# Mutating a minibinder against a helix-turn-helix protein

Our target is a helix-turn-helix type 11 domain-containing protein from Thermococcaceae, or possibly one domain of it. Its site is formed mostly by helices and loops, and mixes hydrophobic side chains with charged ones.

Here is the target: MLVLLHSESASVHECLKTISELSKMKLPPQGKITTSKIKISTGAFLSISLALTIDLAHQYRPGIAAEYSVSGSKEKAIEELQEKLNSHITPDIEIVDFQLETYTTPVTRRTYAIGVIVFNKPRKVHSEDYMLQNRRKVLAKVLELLNYNPKALNISELARMFGVSRDTIYNDIQQIIKNVEV

And here is our starting minibinder, 71 residues long: NDDDDGDVDWEEVLEKLDKLLENDIDEFSEDAYEYLFYILLNYARPSRRIRRRLRRIMRRYRRRIRRRRRQ

The two are predicted to dock like this:
């Protein structure tokens, strides 16, 4: 699965906020980031682009951390950025990629340091029965919201995301619909 | 059908999600909500306008969960 993220803004805060919001929407709840490309361009506008490949067959939670700092010196800006980035790192996180950029404003002489980390966090291991019950509970709510129209769903992507066959997803959907009709 | 997502009443979907978060936020685990939002955004094929409204609901949910974790 390919995931592309892009944000551009004259505001560093808004640019990073947008990247954080996009990551929460576009990263799957399960999957492993296998490759990444991060581009940070500075100037009148901050531009951040990410190109990620994700293997959905893995029990990981993919993640992006984006932070910035501002200081009167480049050294202090980098030090503060490092502390902020390290606050996202726990012993179980696997870092895939990272990028750092700095720039100093010409008039006010303030140094911005911007950092982006791409990582995977191992998911909690659950029993097969728990995973089955969770899958069916989620699918039942999705179907209820969609007025039980299964044609609104991509069955092949659901099968990949849950690590089951297409027939398993189809049978779950048919069973949910049957239970509503009774 | 699949080529006409007009069969989905997205206004009703959004209203149901609002009610779920207002009245029964603990019906699902945090993990289950992540699957729910992801499926709706990426597999149910909402329009650009509906995607924006779903984002607002997700932000409200995450703010509430963050506040509850601090207690």
């Amino acid at each position: 699965m390919l995931v592309l993220l892009h944000s551009e803004s004259a505001s560093v805060h808004e640019c990073l906020k947008t990247i954080s919001e996009l990551s929460k929407m576009k990263l799957p709840p399960q999957g492993k980031i296998t490759t990444s490309k991060i581009k940070i361009s500075t100037g009148a506008f901050l531009s951040i682009s990410l190109a990620l490949t994700i293997d959905l067959a893995h029990q990981y939670r993919p993640g992006i951390a984006a932070e910035y700092s501002v200081s009167g010196s480049k050294e202090k800006a980098i030090e503060e950025l490092q502390e902020k980035l390290n606050s996202h790192i726990t012993p179980d996180i696997e870092i895939v990629d990272f990028q750092l950029e700095t720039y100093t404003t010409p008039v006010t002489r303030r140094t911005y340091a911007i950092g982006v980390i791409v990582f995977n966090k191992p998911r909690k291991v659950h029993s097969e029965d728990y995973m089955l019950q969770n899958r069916r509970k989620v699918l039942a709510k999705v179907l209820e919201l969609l007025n039980y129209n299964p044609k609104a769903l991509n069955i092949s992507e659901l099968a990949r995301m849950f690590g089951v066959s297409r027939d398993t997803i189809y049978n779950d959907i048919q069973q949910i619909i049957k239970n509503v009709e009774v | 059908n699949d080529d006409d997502d007009g069969d989905v009443d997205w206004e009703e979907v959004l209203e149901k999600l609002d009610k779920l978060l207002e009245n029964d936020i603990d019906e699902f685990s945090e993990d289950a909500y992540e699957y729910l939002f992801y499926i709706l955004l990426n597999y149910a094929r909402p329009s650009r306008r509906i995607r924006r409204r779903l984002r607002r609901i997700m932000r409200r949910y995450r703010r509430r969960i963050r506040r509850r974790r601090r207690q």

The binder's second helix lies against target P29, V138, V142, L158, M161 and F162. Its first helix reaches target L145, and its third meets target E21, K24 and M25. Every structure and binding outcome we discuss is computed rather than measured. Each variant is made from, and compared with, the best design so far, which we call the working design.

## Y43F

Introducing Y43F leaves predicted affinity about the same, so we keep tyrosine. Either ring on the second helix rests against target E157, L158 and M161, suggesting that the hydroxyl adds little.

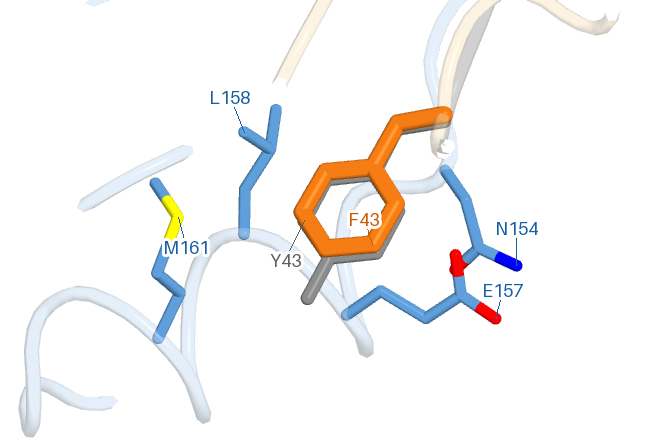
Y43F beside target N154, E157, L158 and M161, with the old side chain gray, the new one orange and target residues blue. The close-ups each come from a single predicted structure, whose polar contacts are dashed; some don't hold up in repeat predictions, and the text doesn't count them.

## R62D

R62D is computed to be inconsequential and is set aside. This third-helix arginine touches target K24 and hydrogen-bonds to its backbone. Aspartate forms a salt bridge with that lysine instead, apparently an even trade.

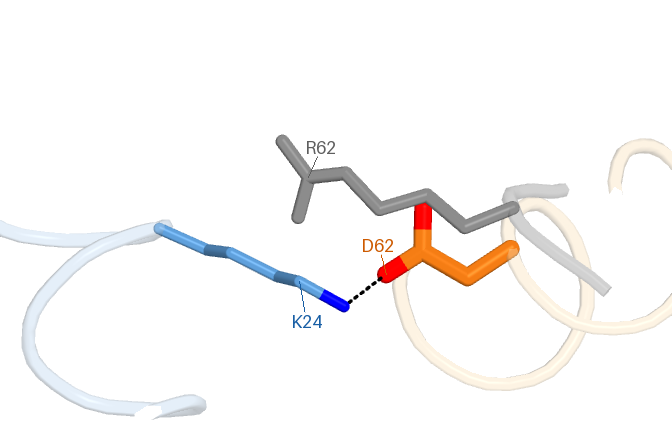
R62D beside target K24.

## I39V

If we make I39V, predicted binding is poorer, so isoleucine stays. From the second helix, it nestles among target V142, L158, M161 and F162. Valine, one carbon smaller, no longer reaches F162 and probably leaves this hydrophobic patch underfilled.

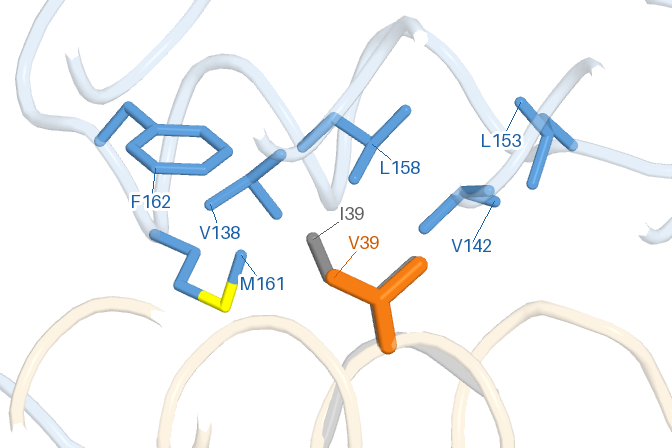
I39V among target V142, L158, M161 and F162.

## R59W

Bearing R59W, the binder has much the same modelled affinity, and we retain arginine. The third helix exchanges a salt bridge to target E21 for packing against E21 and K24. Losses elsewhere, including binder R62's hydrogen bond, may offset anything the large ring adds.

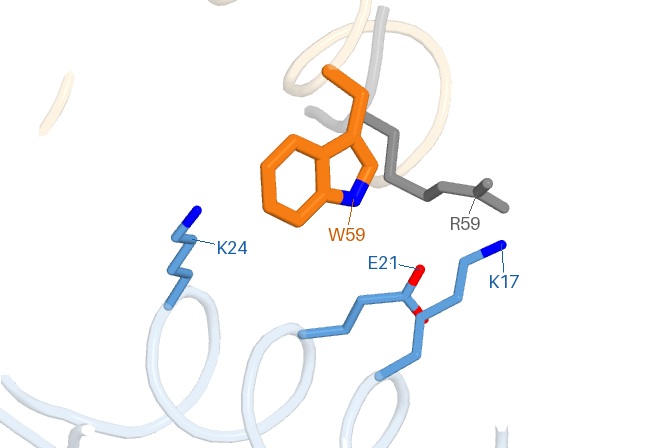
R59W near target K17, E21 and K24.

## L20F

Introducing L20F raises predicted affinity, and the mutation enters the working design. This first-helix leucine has no lasting contact with the target, whereas phenylalanine reaches target K141. Lysine's long hydrocarbon stem makes a reasonable partner for a ring, which may explain the gain even though binder E27 loses its salt bridge to that lysine. Binder F28 also picks up target V138.

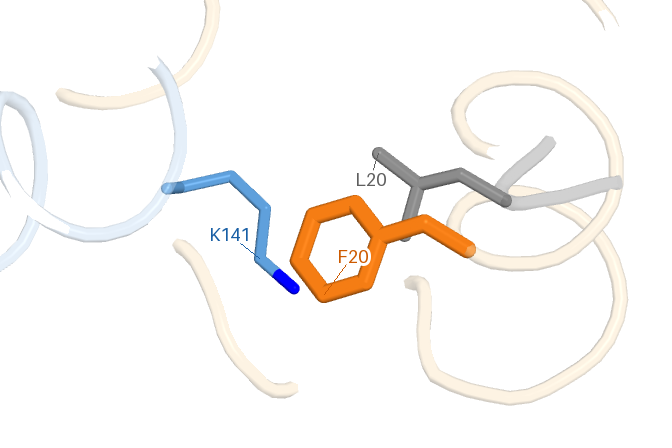
L20F beside target K141.

## Y38L

For Y38L, the computed verdict is strongly detrimental, and we discard it. The second-helix tyrosine lies along target loop residues L27, P28 and P29 and touches M161. Leucine finds target M1 but loses L27 and P29, while binder Y35 and N42 lose hydrogen bonds. A flat ring probably suits these prolines better.

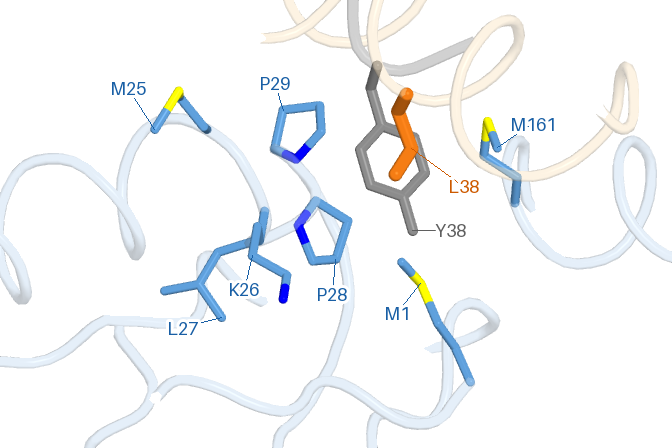
Y38L with target M1, L27, P28, P29 and M161.

## Y35Q

With Y35Q, binding is expected to be comparable, so the working design stands. This second-helix tyrosine spreads across target P29, Q30, R123, V138, M161 and F162, hydrogen-bonding to Q30. Glutamine keeps only P29, V138 and M161, but a new hydrogen bond to target N134 may compensate.

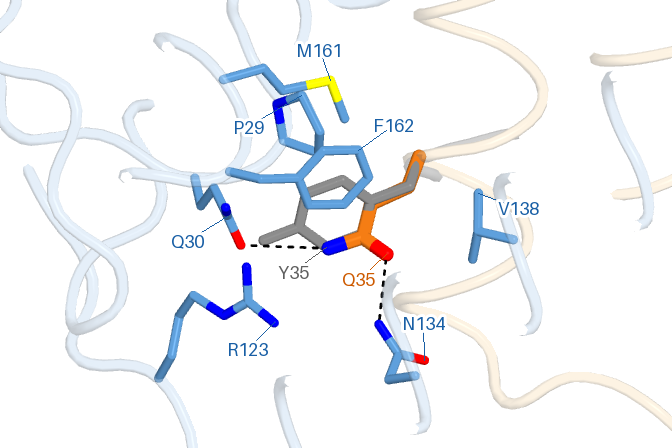
Y35Q among target P29, Q30, N134, V138 and M161.

## Y43L

Carrying Y43L, the binder is predicted to bind more strongly, and the working design becomes L20F/Y43L. Leucine touches target E157, L158 and M161 just as tyrosine does, so its own contacts do not explain the gain. Binder R45, however, forms a new salt bridge with target E157. Since phenylalanine makes little difference here, removing the ring may be what allows this.

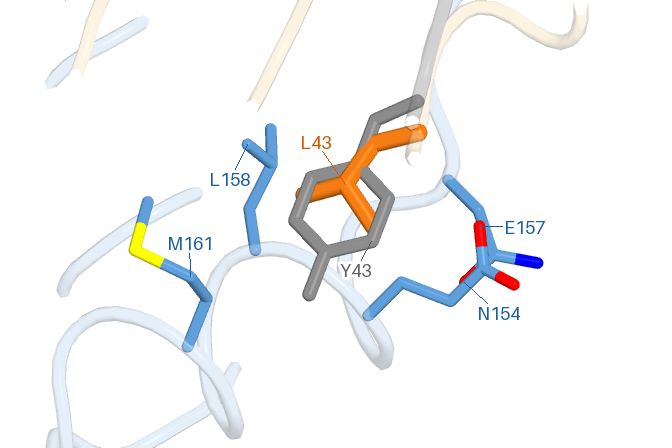
Y43L beside target N154, E157, L158 and M161.

## Y35Q revisited

Introducing Y35Q into this working design lowers predicted affinity, so tyrosine remains. Glutamine hydrogen-bonds to target Q30 and N134 but gives up R123 and F162. In this background, tyrosine also hydrogen-bonds to target R123, so there may be more to lose. Notice that a mutation's predicted effect can depend on the rest of the binder.

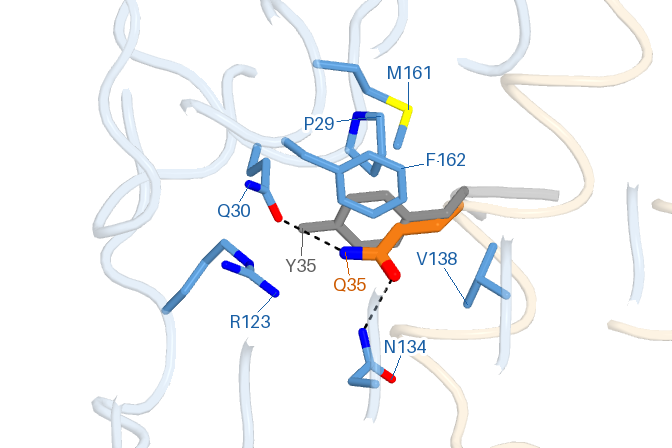
Y35Q among target Q30, R123, N134 and F162.

## Y35M

Y35M comes out as detrimental in the prediction and is dropped. Methionine preserves packing with target P29, V138 and F162, but loses M161 and the hydrogen bonds to Q30 and R123. Hydrophobicity alone seems to do only part of tyrosine's job.

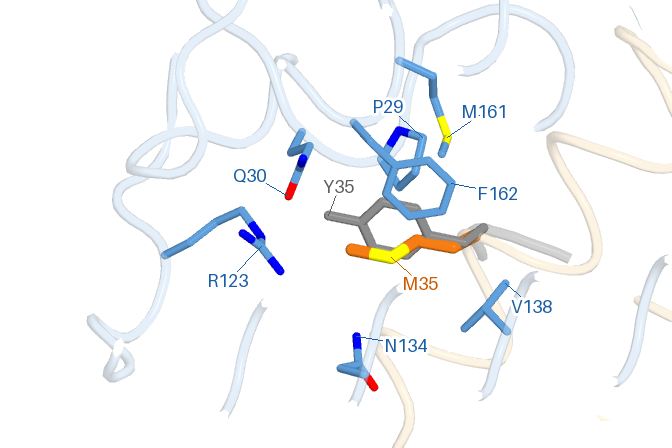
Y35M among target P29, Q30, R123, V138 and F162.

## Y38M

If we make Y38M, binding is expected to be far poorer, and we keep tyrosine. Like leucine, methionine touches target M1, P28 and M161 while letting go of L27 and P29. Binder E34 again loses its salt bridge to target R61. Neither a branched nor a flexible chain appears to replace the ring.

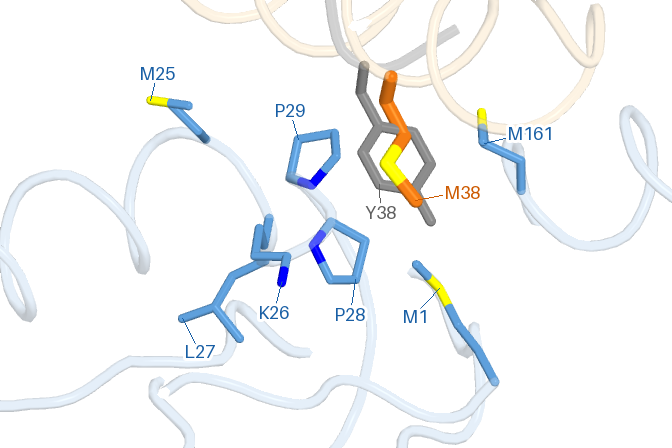
Y38M with target M1, L27, P28, P29 and M161.

## D31R

Bearing D31R, the binder is modelled to bind much less strongly, so aspartate stays. On the second helix, it forms a salt bridge with target R123. Arginine hydrogen-bonds to the backbone of target P29 and touches R61, but brings positive charge close to both R61 and R123. Repulsion is the likely cost.

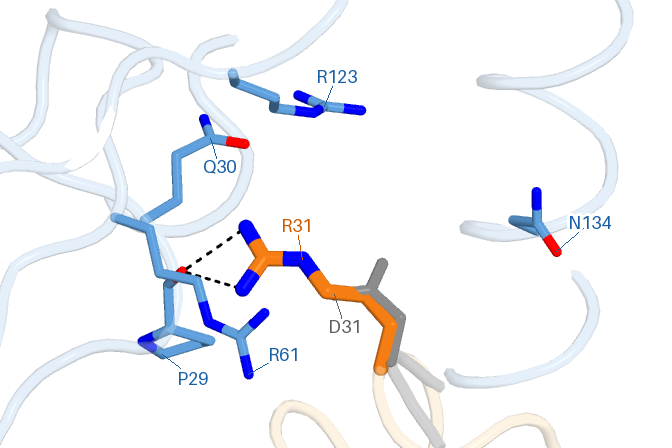
D31R near target P29, R61 and R123.

## N42V

Introducing N42V sharply lowers predicted affinity, and we leave it behind. The second-helix asparagine hydrogen-bonds to the backbone of target M25. Valine's side chain cannot do that and only grazes M25, probably leaving a polar backbone group without its partner.

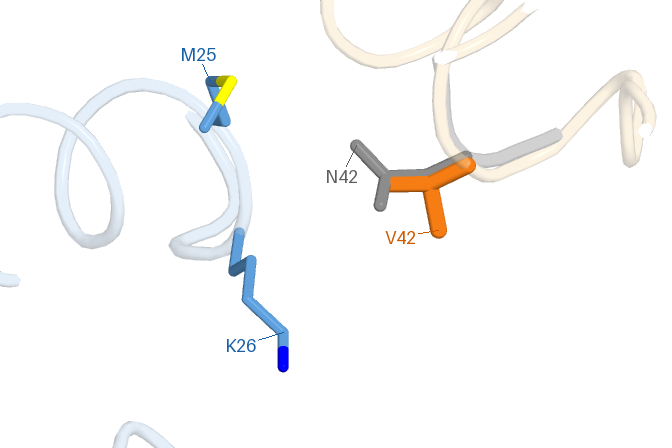
N42V beside target M25 and K26.

## L36W

The computed verdict on L36W is strongly detrimental, so leucine stays. From the second helix, it fits against target K141 and V142. Tryptophan keeps these and adds V138, but binder F28 loses its hold on target V138 and K141. The bulky ring may be crowding out its neighbour.

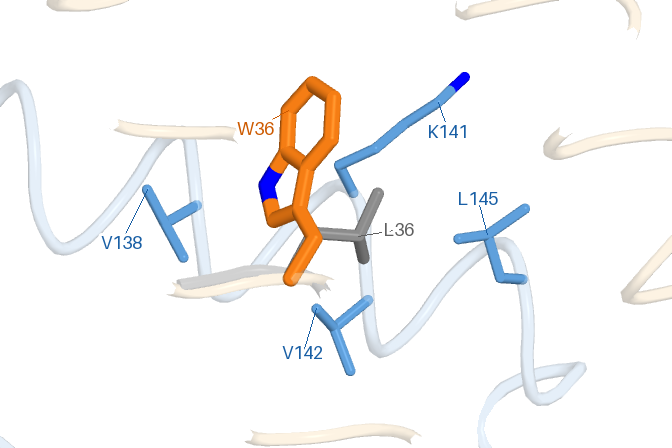
L36W among target V138, K141, V142 and L145.

## A44L

If A44L is made, predicted binding is comparable, and we do not adopt it. This loop alanine only brushes target L146 and A152, while leucine settles against both. Other contacts come and go, with binder V13 and L17 losing target L146 and L145 respectively, so the changes may cancel.

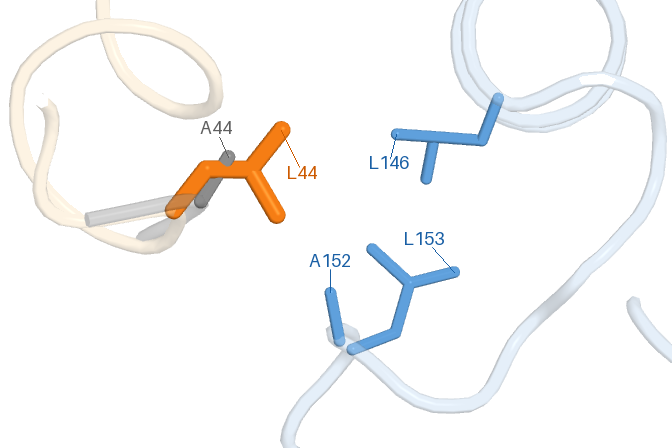
A44L beside target L146, A152 and L153.

## M58R

With M58R, the binder is predicted to bind far more weakly, and we retain methionine. This third-helix residue rests against target M25, whereas arginine instead hydrogen-bonds to the backbone of K24. That bond seems a poor exchange for a hydrophobic contact.

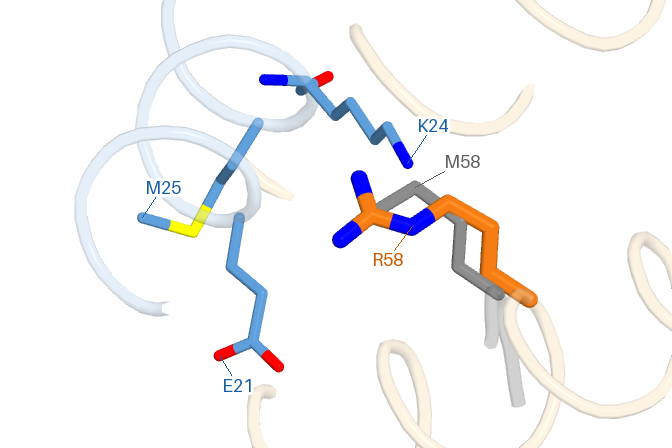
M58R near target E21, K24 and M25.

## E34F

Introducing E34F lowers predicted affinity, so the working design is unchanged. The second-helix glutamate pairs with target R61 in a salt bridge. Phenylalanine leans on R61 and P29, but that packing apparently cannot replace the complementary charge.

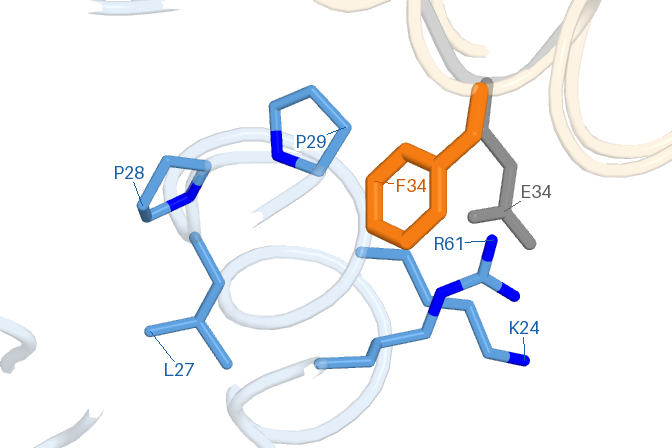
E34F near target P28, P29 and R61.

## The resulting design

The best design overall is L20F/Y43L. It is predicted to bind far better than the starting design, and its interface is modelled with confidence.

Here is its sequence: NDDDDGDVDWEEVLEKLDKFLENDIDEFSEDAYEYLFYILLNLARPSRRIRRRLRRIMRRYRRRIRRRRRQ

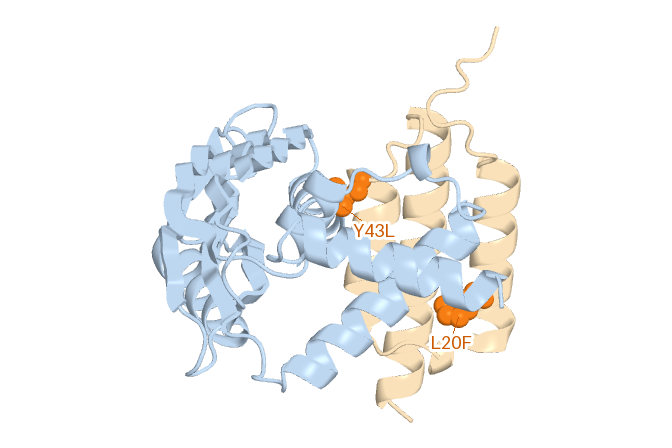
The whole complex, with the target pale blue, the binder pale orange and the L20F/Y43L side chains as orange spheres.

## What this target wants from a binder

The predictions favor an interface carried by the binder's second helix. They prefer tyrosine at 38 against the target's proline loop, isoleucine at 39 in the hydrophobic patch, and leucine at 36 and 43. At binder position 35 they favor tyrosine's mix of packing and hydrogen bonding, at least once L43 is present.

Around that core, they favor acidic binder residues at 31 and 34, facing target R123 and R61, and asparagine at 42 to meet the target's backbone. The flanking helices contribute phenylalanine at 20 against target K141 and methionine at 58 against target M25. Binder positions 44, 59 and 62 tolerate the replacements tried, without clear predicted gain.

The changes to avoid, by these predictions, are removing the ring at 38, shrinking 39, putting tryptophan at 36, placing positive charge at 31 or 58, and trading the polar contacts at 34 and 42 for hydrophobic side chains.